Antibody substitutions at the surface of a bacterial cupin

The target is a bacterial cupin type-2 domain-containing protein: MKITRLNECEPTPVNMAGIKGVVKQVPIGKADGAPNFSIRVFTLEPGGHTPHHSHESEHLNYILEGSGVALEGDTEHAIRQGDYLLVKPHEVHQYRNTGDKPLVFMCMVPSAYE

The starting binder is an antibody Fv: VH: EVQLVESGGGLVQPGGSLRLSCAASGFTFSGYAMNWVRQAPGKGLEWVSWIEYSSRETYYADSVKGRFTISRDNAKNSLSLQMNSLRDEDTAVYYCARSQDHDYYNGLDVWGQGTTVTVSS VL: DIQMTQSPSSVSASVGDRVTITCRASQGIHNDLAWYQQKPGKAPKFLIYAASRLQSGVPSRFSGSGSGTDFTLTISSLQPEDFATYYCLQIGYPTQTFGGGTKVEIK

Folding the sequences together gives this model.
Amino acid sequence: MKITRLNECEPTPVNMAGIKGVVKQVPIGKADGAPNFSIRVFTLEPGGHTPHHSHESEHLNYILEGSGVALEGDTEHAIRQGDYLLVKPHEVHQYRNTGDKPLVFMCMVPSAYE
Amino acid sequence: EVQLVESGGGLVQPGGSLRLSCAASGFTFSGYAMNWVRQAPGKGLEWVSWIEYSSRETYYADSVKGRFTISRDNAKNSLSLQMNSLRDEDTAVYYCARSQDHDYYNGLDVWGQGTTVTVSS
Amino acid sequence: DIQMTQSPSSVSASVGDRVTITCRASQGIHNDLAWYQQKPGKAPKFLIYAASRLQSGVPSRFSGSGSGTDFTLTISSLQPEDFATYYCLQIGYPTQTFGGGTKVEIK
């Protein structure tokens, strides 16, 4: 059994093109003996955003802290703490932190995606 | 089949202009960031430019900043590179390349066959 | 811009040999490194992403390792079809940088 807290997970900045102000942490993943599912947590600084992209796997998301927008293609949806999101396979999406505090969300994916 | 086809290469004099095009098919073009990469004769690969899916962001290699402009038309599934103030060192094969979409791993996974640009007096 | 120093610039090897190619980044890029194979007259072929993850359809004799600034591509048993030039690409920053390339020649 693995029991951990987010502040025990090594934060990894993500600095590549199309991404701004994003830190990734992986509290539970394939390396821990989770062969089917991985849990990632992303922290977006104010003005930060994830890539505007699509992928084969669905992503299950839960907003832990803060607020902002989720883009479905070009359509903006307001998001806030306590929201659950499903990104379906092949849906073009992006998260943006439009607030003045960190936007933190949990993202669960198939472990093969990692 | 996922495919990228470049066109618009040719012979041009120094100081001239040329516009390259890349036609995309077999995937949802508007869901991917796109790149230009070039290779001078007998030389290695050089990344040239990147454009976000909605054209909100662009990045350029220092060697082409201010002279080259990347653009895309998602309705026509096309990527373009406008090249102005061309120099001898711009002579190369120009490749269109798609950024991989595998979480935050943005390798260039699909490439065209290239189009040749020759800048010569 | 990040500098990528790739070595060696060329290597001659026999079929069955182990070949090792290295790339060094001038700044830390975590695991944001890809490897490509290019044969004469052809577009590059995507081999490895995230420093160590094999692209689908790539033979298992290819492997990648490293993180931070130092990265290695290994061909465990060189085959005749592996004659090519190999490039690393850093993608950890908005501007991307290829290494100078390594030409692998089969004796």

HC and LC mark the binder's heavy and light chains, each numbered sequentially. Every structure and every verdict on binding here comes from computation, not from experiment.

The site includes a largely nonpolar target loop from Asn15 to Ile19, a histidine-rich stretch from His49 to Ser54, and Phe42, with Lys24, Arg40, Tyr113 and Glu114 nearby. At the start, HC Tyr104 rests against target Val14, Ile19, Phe42, Thr50 and Pro51, while HC Asp103 pairs with target Lys24 and Arg40. Each step modifies the best design so far and is compared with it.

Step 1, HC Glu57→Leu + HC Tyr59→Met + LC Ile91→Tyr, comes out far behind in the prediction. HC Tyr59 originally lies against target Ala17, while the other two residues only graze the site. The variant cannot be placed reliably, so the cause is unclear.

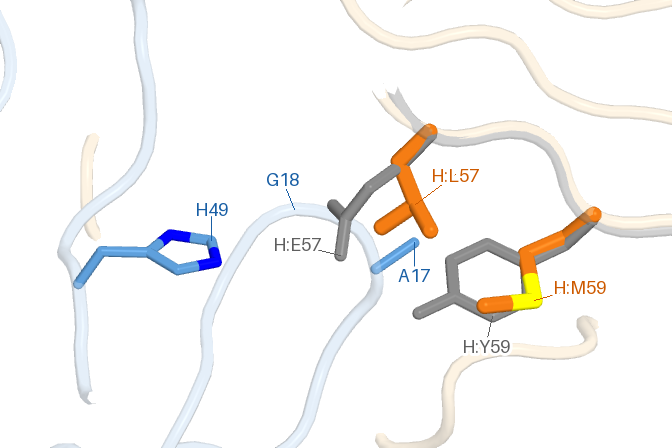
HC Glu57→Leu + HC Tyr59→Met are overlaid on the earlier pose, with old side chains gray, new ones orange, and target Ala17, Gly18 and His49 blue. Only one of the repeated predictions is pictured each time, with dashes for its possible hydrogen bonds; a bond that most other predictions lack is treated as absent in the text.

With LC Arg53→Trp + LC Pro94→Leu in step 2, the modelled interaction gets weaker. In the starting design, the arginine hydrogen-bonds to the backbone of target Glu114 and the proline meets target Ala17. Disturbing either contact could matter, but the new arrangement is uncertain.

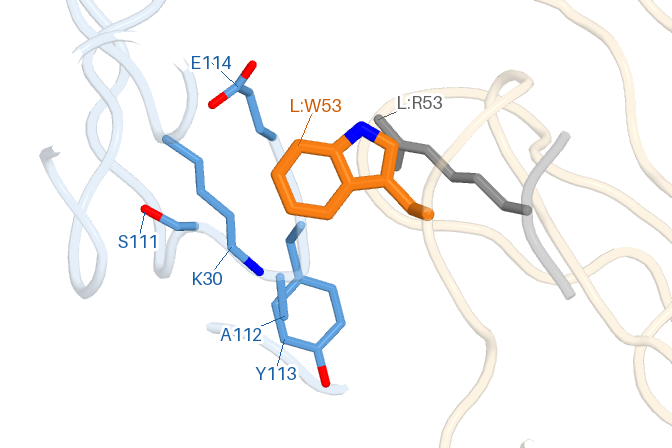
LC Arg53→Trp is shown with target Lys30 and Ser111 through Glu114.

Step 3, HC Asp101→Arg + HC Asn106→Ile + LC Arg53→Asp, is predicted to weaken binding. The original residues contact target His53, Met16 and Glu114, respectively. An aspartate near target Glu114 might be repelled, though there is no dependable structure to confirm it.

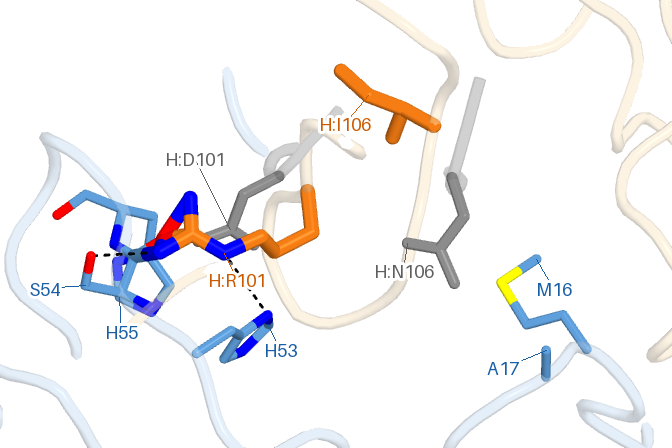
HC Asp101→Arg + HC Asn106→Ile appear with target Met16, Ala17 and His53.

Step 4, HC Tyr32→Thr + HC Asp103→Met, leaves predicted binding about level. Neither residue at HC 32 holds a steady contact. In CDR-H3, methionine gives up the salt bridges to target Lys24 and Arg40 and settles against target Phe42 and Thr50, while LC Arg53 gains a salt bridge to target Glu114. These gains may offset the losses. The starting design stays in place.

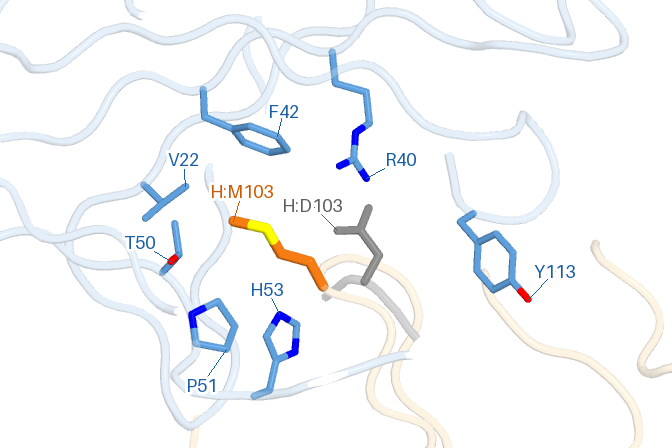
HC Asp103→Met is shown among target Arg40, Phe42, Thr50 and Tyr113.

In step 5, HC Tyr53→Ser + LC Gly92→Asn + LC Tyr93→Ile makes the modelled interaction much weaker. HC Tyr53 in CDR-H2 hydrogen-bonds to target His52 and covers it and Val92, whereas the LC pair only skims the target. Serine may be too small to supply that packing, but the variant has no trustworthy pose.

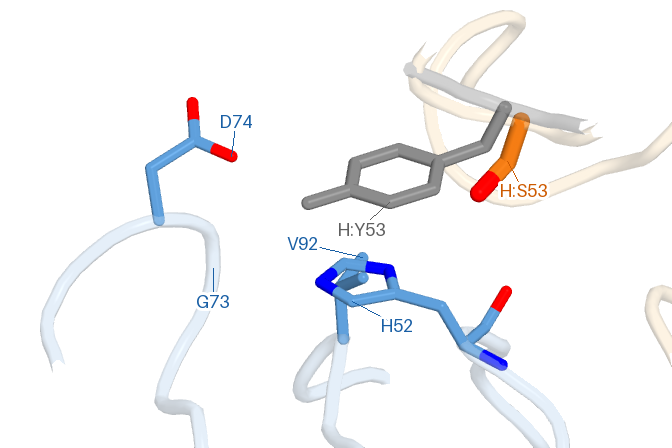
HC Tyr53→Ser is overlaid on the earlier pose beside target His52, Asp74 and Val92.

Step 6, HC Gly31→His + HC Asp103→Ser + LC Gly92→Pro, falls far behind in the prediction. Both glycines sit at the edge of contact, where larger or stiffer residues may fit poorly, and serine offers neither aspartate's charge nor methionine's nonpolar reach. With the binding geometry unresolved, these remain possibilities.

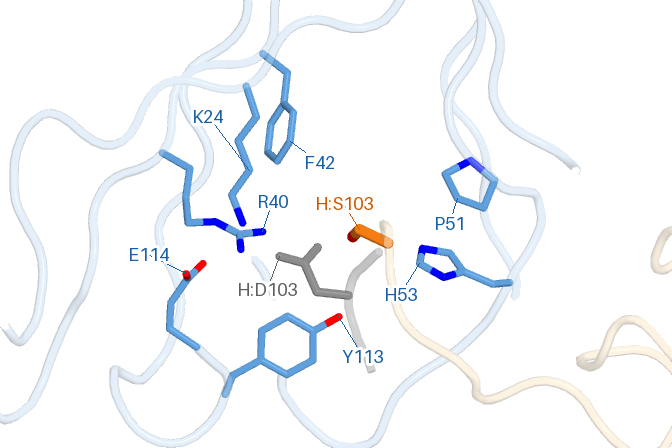
HC Asp103→Ser is overlaid on the earlier pose near target Lys24, Arg40 and Tyr113.

HC Glu57→Arg + HC Asp103→Leu + HC Asn106→Arg, step 7, is predicted to weaken binding greatly. It removes the partner of target Lys24 and Arg40, replaces the asparagine lying on target Met16, and makes the binder more positive. Charge repulsion is plausible, although no reliable pose emerges.

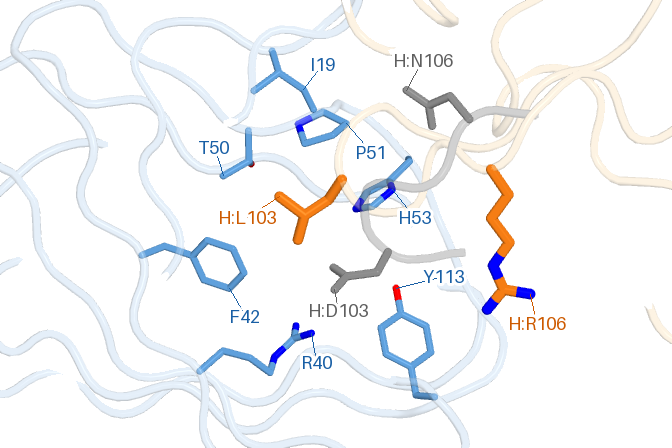
HC Asp103→Leu + HC Asn106→Arg are overlaid on the earlier pose with target Ile19, Arg40, Phe42 and Tyr113.

Step 8, HC Tyr53→Leu + HC Gln100→Asn + LC Asp32→Gln, comes out far ahead in the prediction. Leucine loses tyrosine's hydrogen bond to target His52 but keeps the packing on His52 and Val92 and extends it to His53. Neighbouring HC Glu52 now hydrogen-bonds to target His52, suggesting that the smaller side chain lets CDR-H2 fit more closely. HC 100 has no steady contact before or after, and LC 32 stays against target Met16. No single substitution can take the credit, and all three are carried forward.

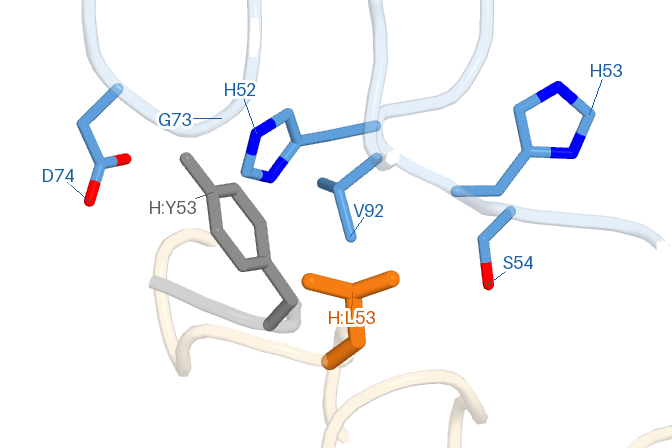
HC Tyr53→Leu is shown with target His52, His53 and Val92.

The substitutions of step 9, LC Ile91→Phe + LC Gly92→Ala + LC Pro94→Ser, weaken the modelled interaction. Phenylalanine makes fuller contact with target Met16 than isoleucine does, and the other two positions remain marginal. The contacts do not explain the decline.

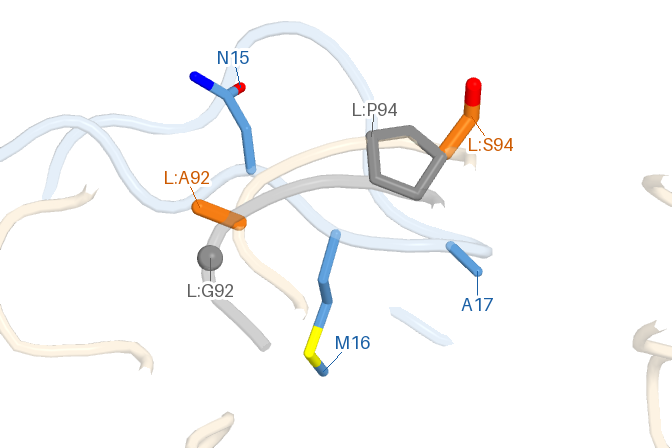
LC Gly92→Ala + LC Pro94→Ser appear beside target Asn15, Met16 and Ala17.

For step 10, HC Leu53→Ile + HC Glu57→Arg, predicted binding is much weaker. The leucine lies against target His52, His53 and Val92, and the glutamate brushes target Gly18 and His49. Their replacements cannot be located with confidence. Like steps 1 and 7, this one removes HC Glu57, which may matter more than its light contact suggests.

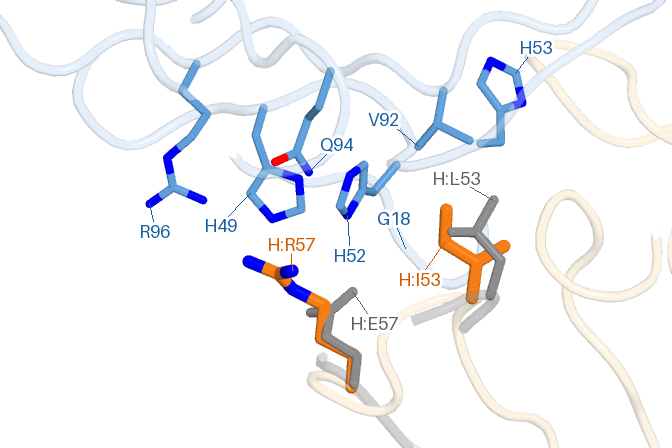
HC Leu53→Ile + HC Glu57→Arg are shown with target His49, His52, Val92 and Arg96.

Step 11, HC Leu53→Ile + LC Tyr93→Arg, comes out about even in the prediction and is not kept. Isoleucine retains packing only on target His52, and arginine loosens the contact with target Asn15. New hydrogen bonds elsewhere, to target Ser54 and Pro13, may compensate. Since isoleucine is tolerated here, HC Glu57→Arg is the likelier cause of the drop in step 10.

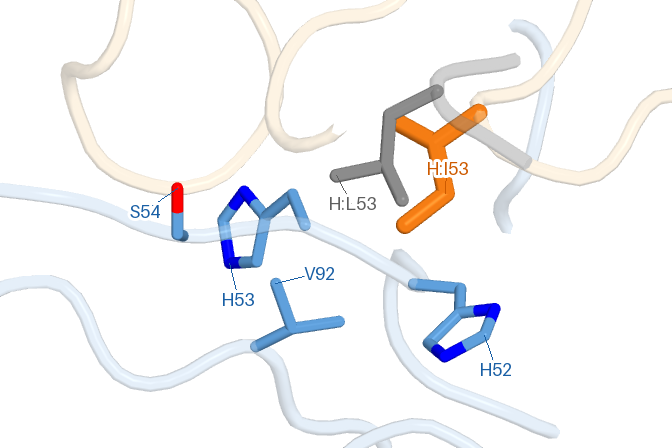
HC Leu53→Ile appears with target His52, His53, Ser54 and Val92.

With HC Asp101→Tyr + HC Tyr104→Phe in step 12, the modelled interaction gets stronger. Where aspartate engages only target His53, tyrosine spreads across Met16, Ile19, Pro51 and His53. It also hydrogen-bonds to the backbone of target Ala17 and, through its own backbone, to target Tyr113. HC Phe104 keeps the old ring's contacts with target Ile19, Phe42 and Pro51, trading the others for Val22 and Thr50. The two rings probably cover this mostly nonpolar surface better together, and both are carried forward.

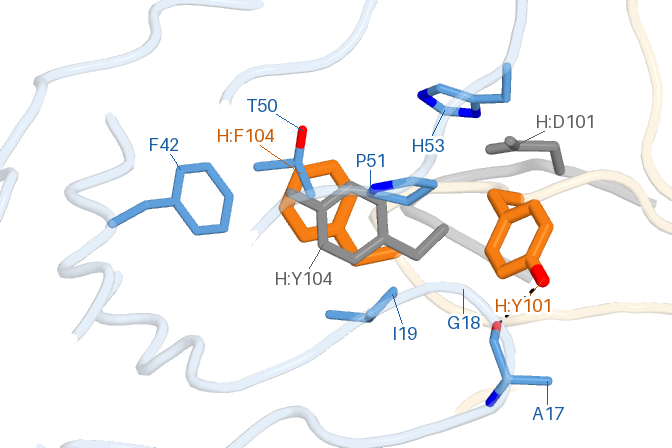
HC Asp101→Tyr + HC Tyr104→Phe are shown among target Ala17, Ile19, Phe42, Pro51 and His53.

Step 13, HC Ser54→Thr + LC His30→Thr + LC Pro94→Tyr, is predicted to weaken binding sharply. The hydrogen bond from HC Ser54 to target Asp74 disappears, as does the packing of LC His30 on target Pro13, and the new tyrosine adds little contact. Bonds from HC Tyr101 to target Tyr113 and from LC Tyr49 to target Glu114 also go, which suggests a wider shift in the fit.

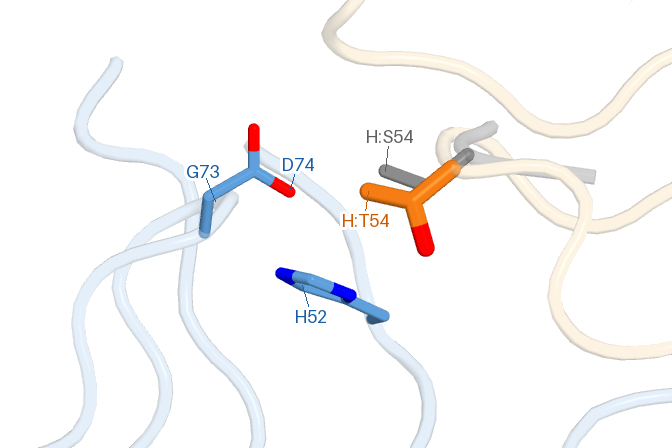
HC Ser54→Thr is shown beside target His52, Gly73 and Asp74.

In step 14, HC Tyr32→Leu + LC Gly92→Ser comes out behind in the prediction. Old and new residues alike make only glancing contact, HC 32 with target Ser54 and LC 92 around target Asn15, so the contacts offer no clear reason. Glycine may allow a CDR-L3 shape that other residues disfavor.

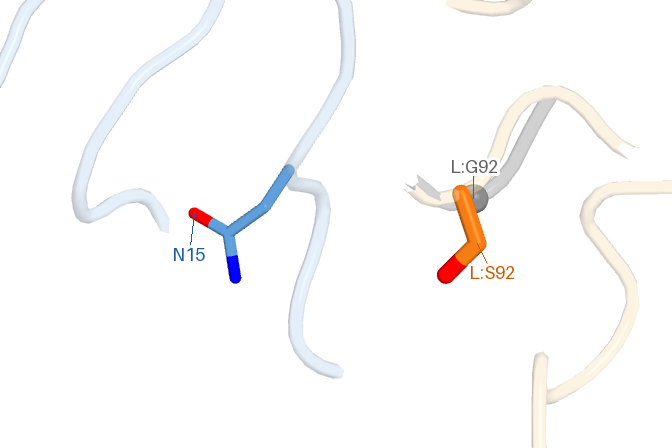
LC Gly92→Ser appears next to target Asn15.

Step 15, HC Gly31→His + HC Asp103→Trp + LC Tyr93→Thr, leaves the modelled interaction far weaker. Tryptophan forfeits the salt bridges to target Lys24 and Arg40 and moves onto the patch that HC Phe104 already occupies. HC Tyr101 and HC His102 lose their hydrogen bonds to target Tyr113, so crowding in CDR-H3 is a reasonable inference. Histidine still bonds to target Ser54 but lacks glycine's backbone-to-backbone pairing, while threonine gains such a pairing with target Asn15.

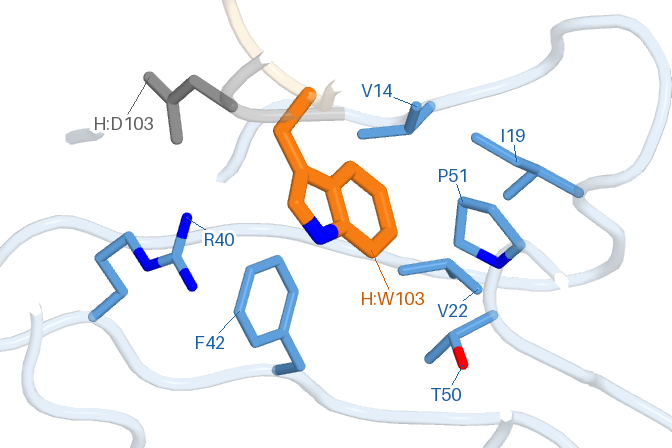
HC Asp103→Trp is shown among target Val14, Ile19, Val22, Arg40 and Phe42.

Step 16, LC Tyr93→Asp, is predicted to strengthen binding and is kept. Tyrosine only skirts target Asn15 to Ala17, whereas aspartate forms a backbone-to-backbone hydrogen bond with Asn15, and LC Pro94 closes onto target Met16. The gain belongs to this one substitution and probably reflects how CDR-L3 sits, since the new charge forms no salt bridge.

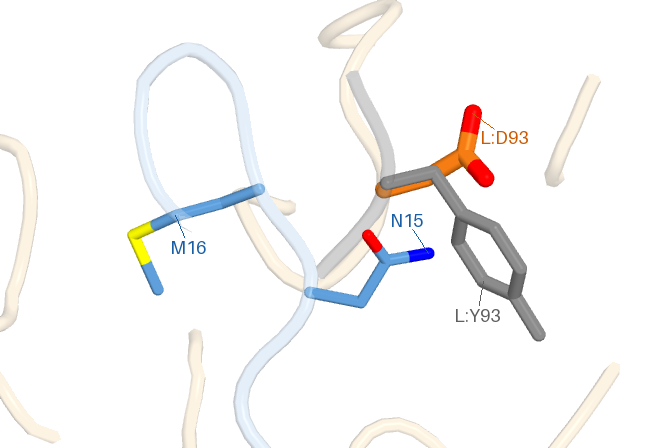
LC Tyr93→Asp is shown with target Asn15 and Met16.

The best design overall carries HC Tyr53→Leu + HC Gln100→Asn + HC Asp101→Tyr + HC Tyr104→Phe + LC Asp32→Gln + LC Tyr93→Asp. Its interface is modelled with confidence, and it comes out far ahead of the start in the prediction.

Its sequence is: VH: EVQLVESGGGLVQPGGSLRLSCAASGFTFSGYAMNWVRQAPGKGLEWVSWIELSSRETYYADSVKGRFTISRDNAKNSLSLQMNSLRDEDTAVYYCARSNYHDFYNGLDVWGQGTTVTVSS VL: DIQMTQSPSSVSASVGDRVTITCRASQGIHNQLAWYQQKPGKAPKFLIYAASRLQSGVPSRFSGSGSGTDFTLTISSLQPEDFATYYCLQIGDPTQTFGGGTKVEIK

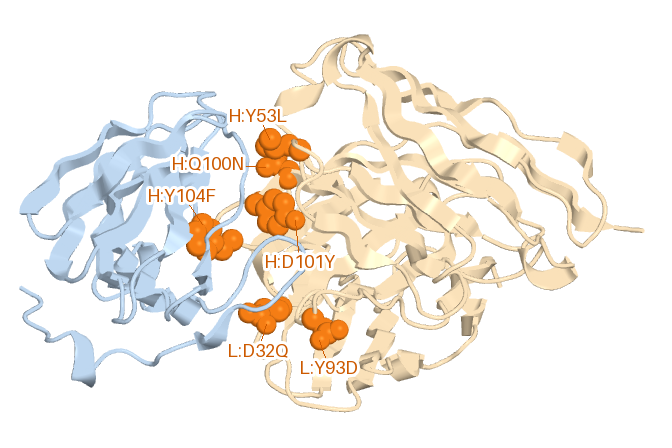
The whole complex shows the target in pale blue and the binder in pale orange, with side chains that differ from the start as orange spheres.

The predictions favor an interface centred on CDR-H3, with aromatic side chains at HC 101 and 104 covering target Ile19, Val22, Phe42, Pro51 and His53. Between them, HC His102 holds target Tyr113, and HC Asp103 pairs with target Lys24 and Arg40. That acid is not indispensable, since a methionine variant draws level with the start. In CDR-H2, the favored arrangement is a medium-sized nonpolar residue at HC 53, flanked by HC Glu52 and HC Ser54 as hydrogen-bond partners for target His52 and Asp74. The light chain does best following target Pro13 to Met16, with LC Gln32 and LC Asp93 bonding to the target's backbone and LC His30, Ile91 and Pro94 supplying packing.

The predictions disfavor variants that replace HC Gly31, HC Glu57, HC Asn106, LC Arg53, LC Gly92 or LC Pro94, and those with serine, leucine or tryptophan at HC 103. Each of these warnings rests on combined substitutions, so none convicts a single position. The safest reading is to keep the loop glycines and proline, retain the acid at HC 57, and avoid further bulk where the CDR-H3 rings already cover the target.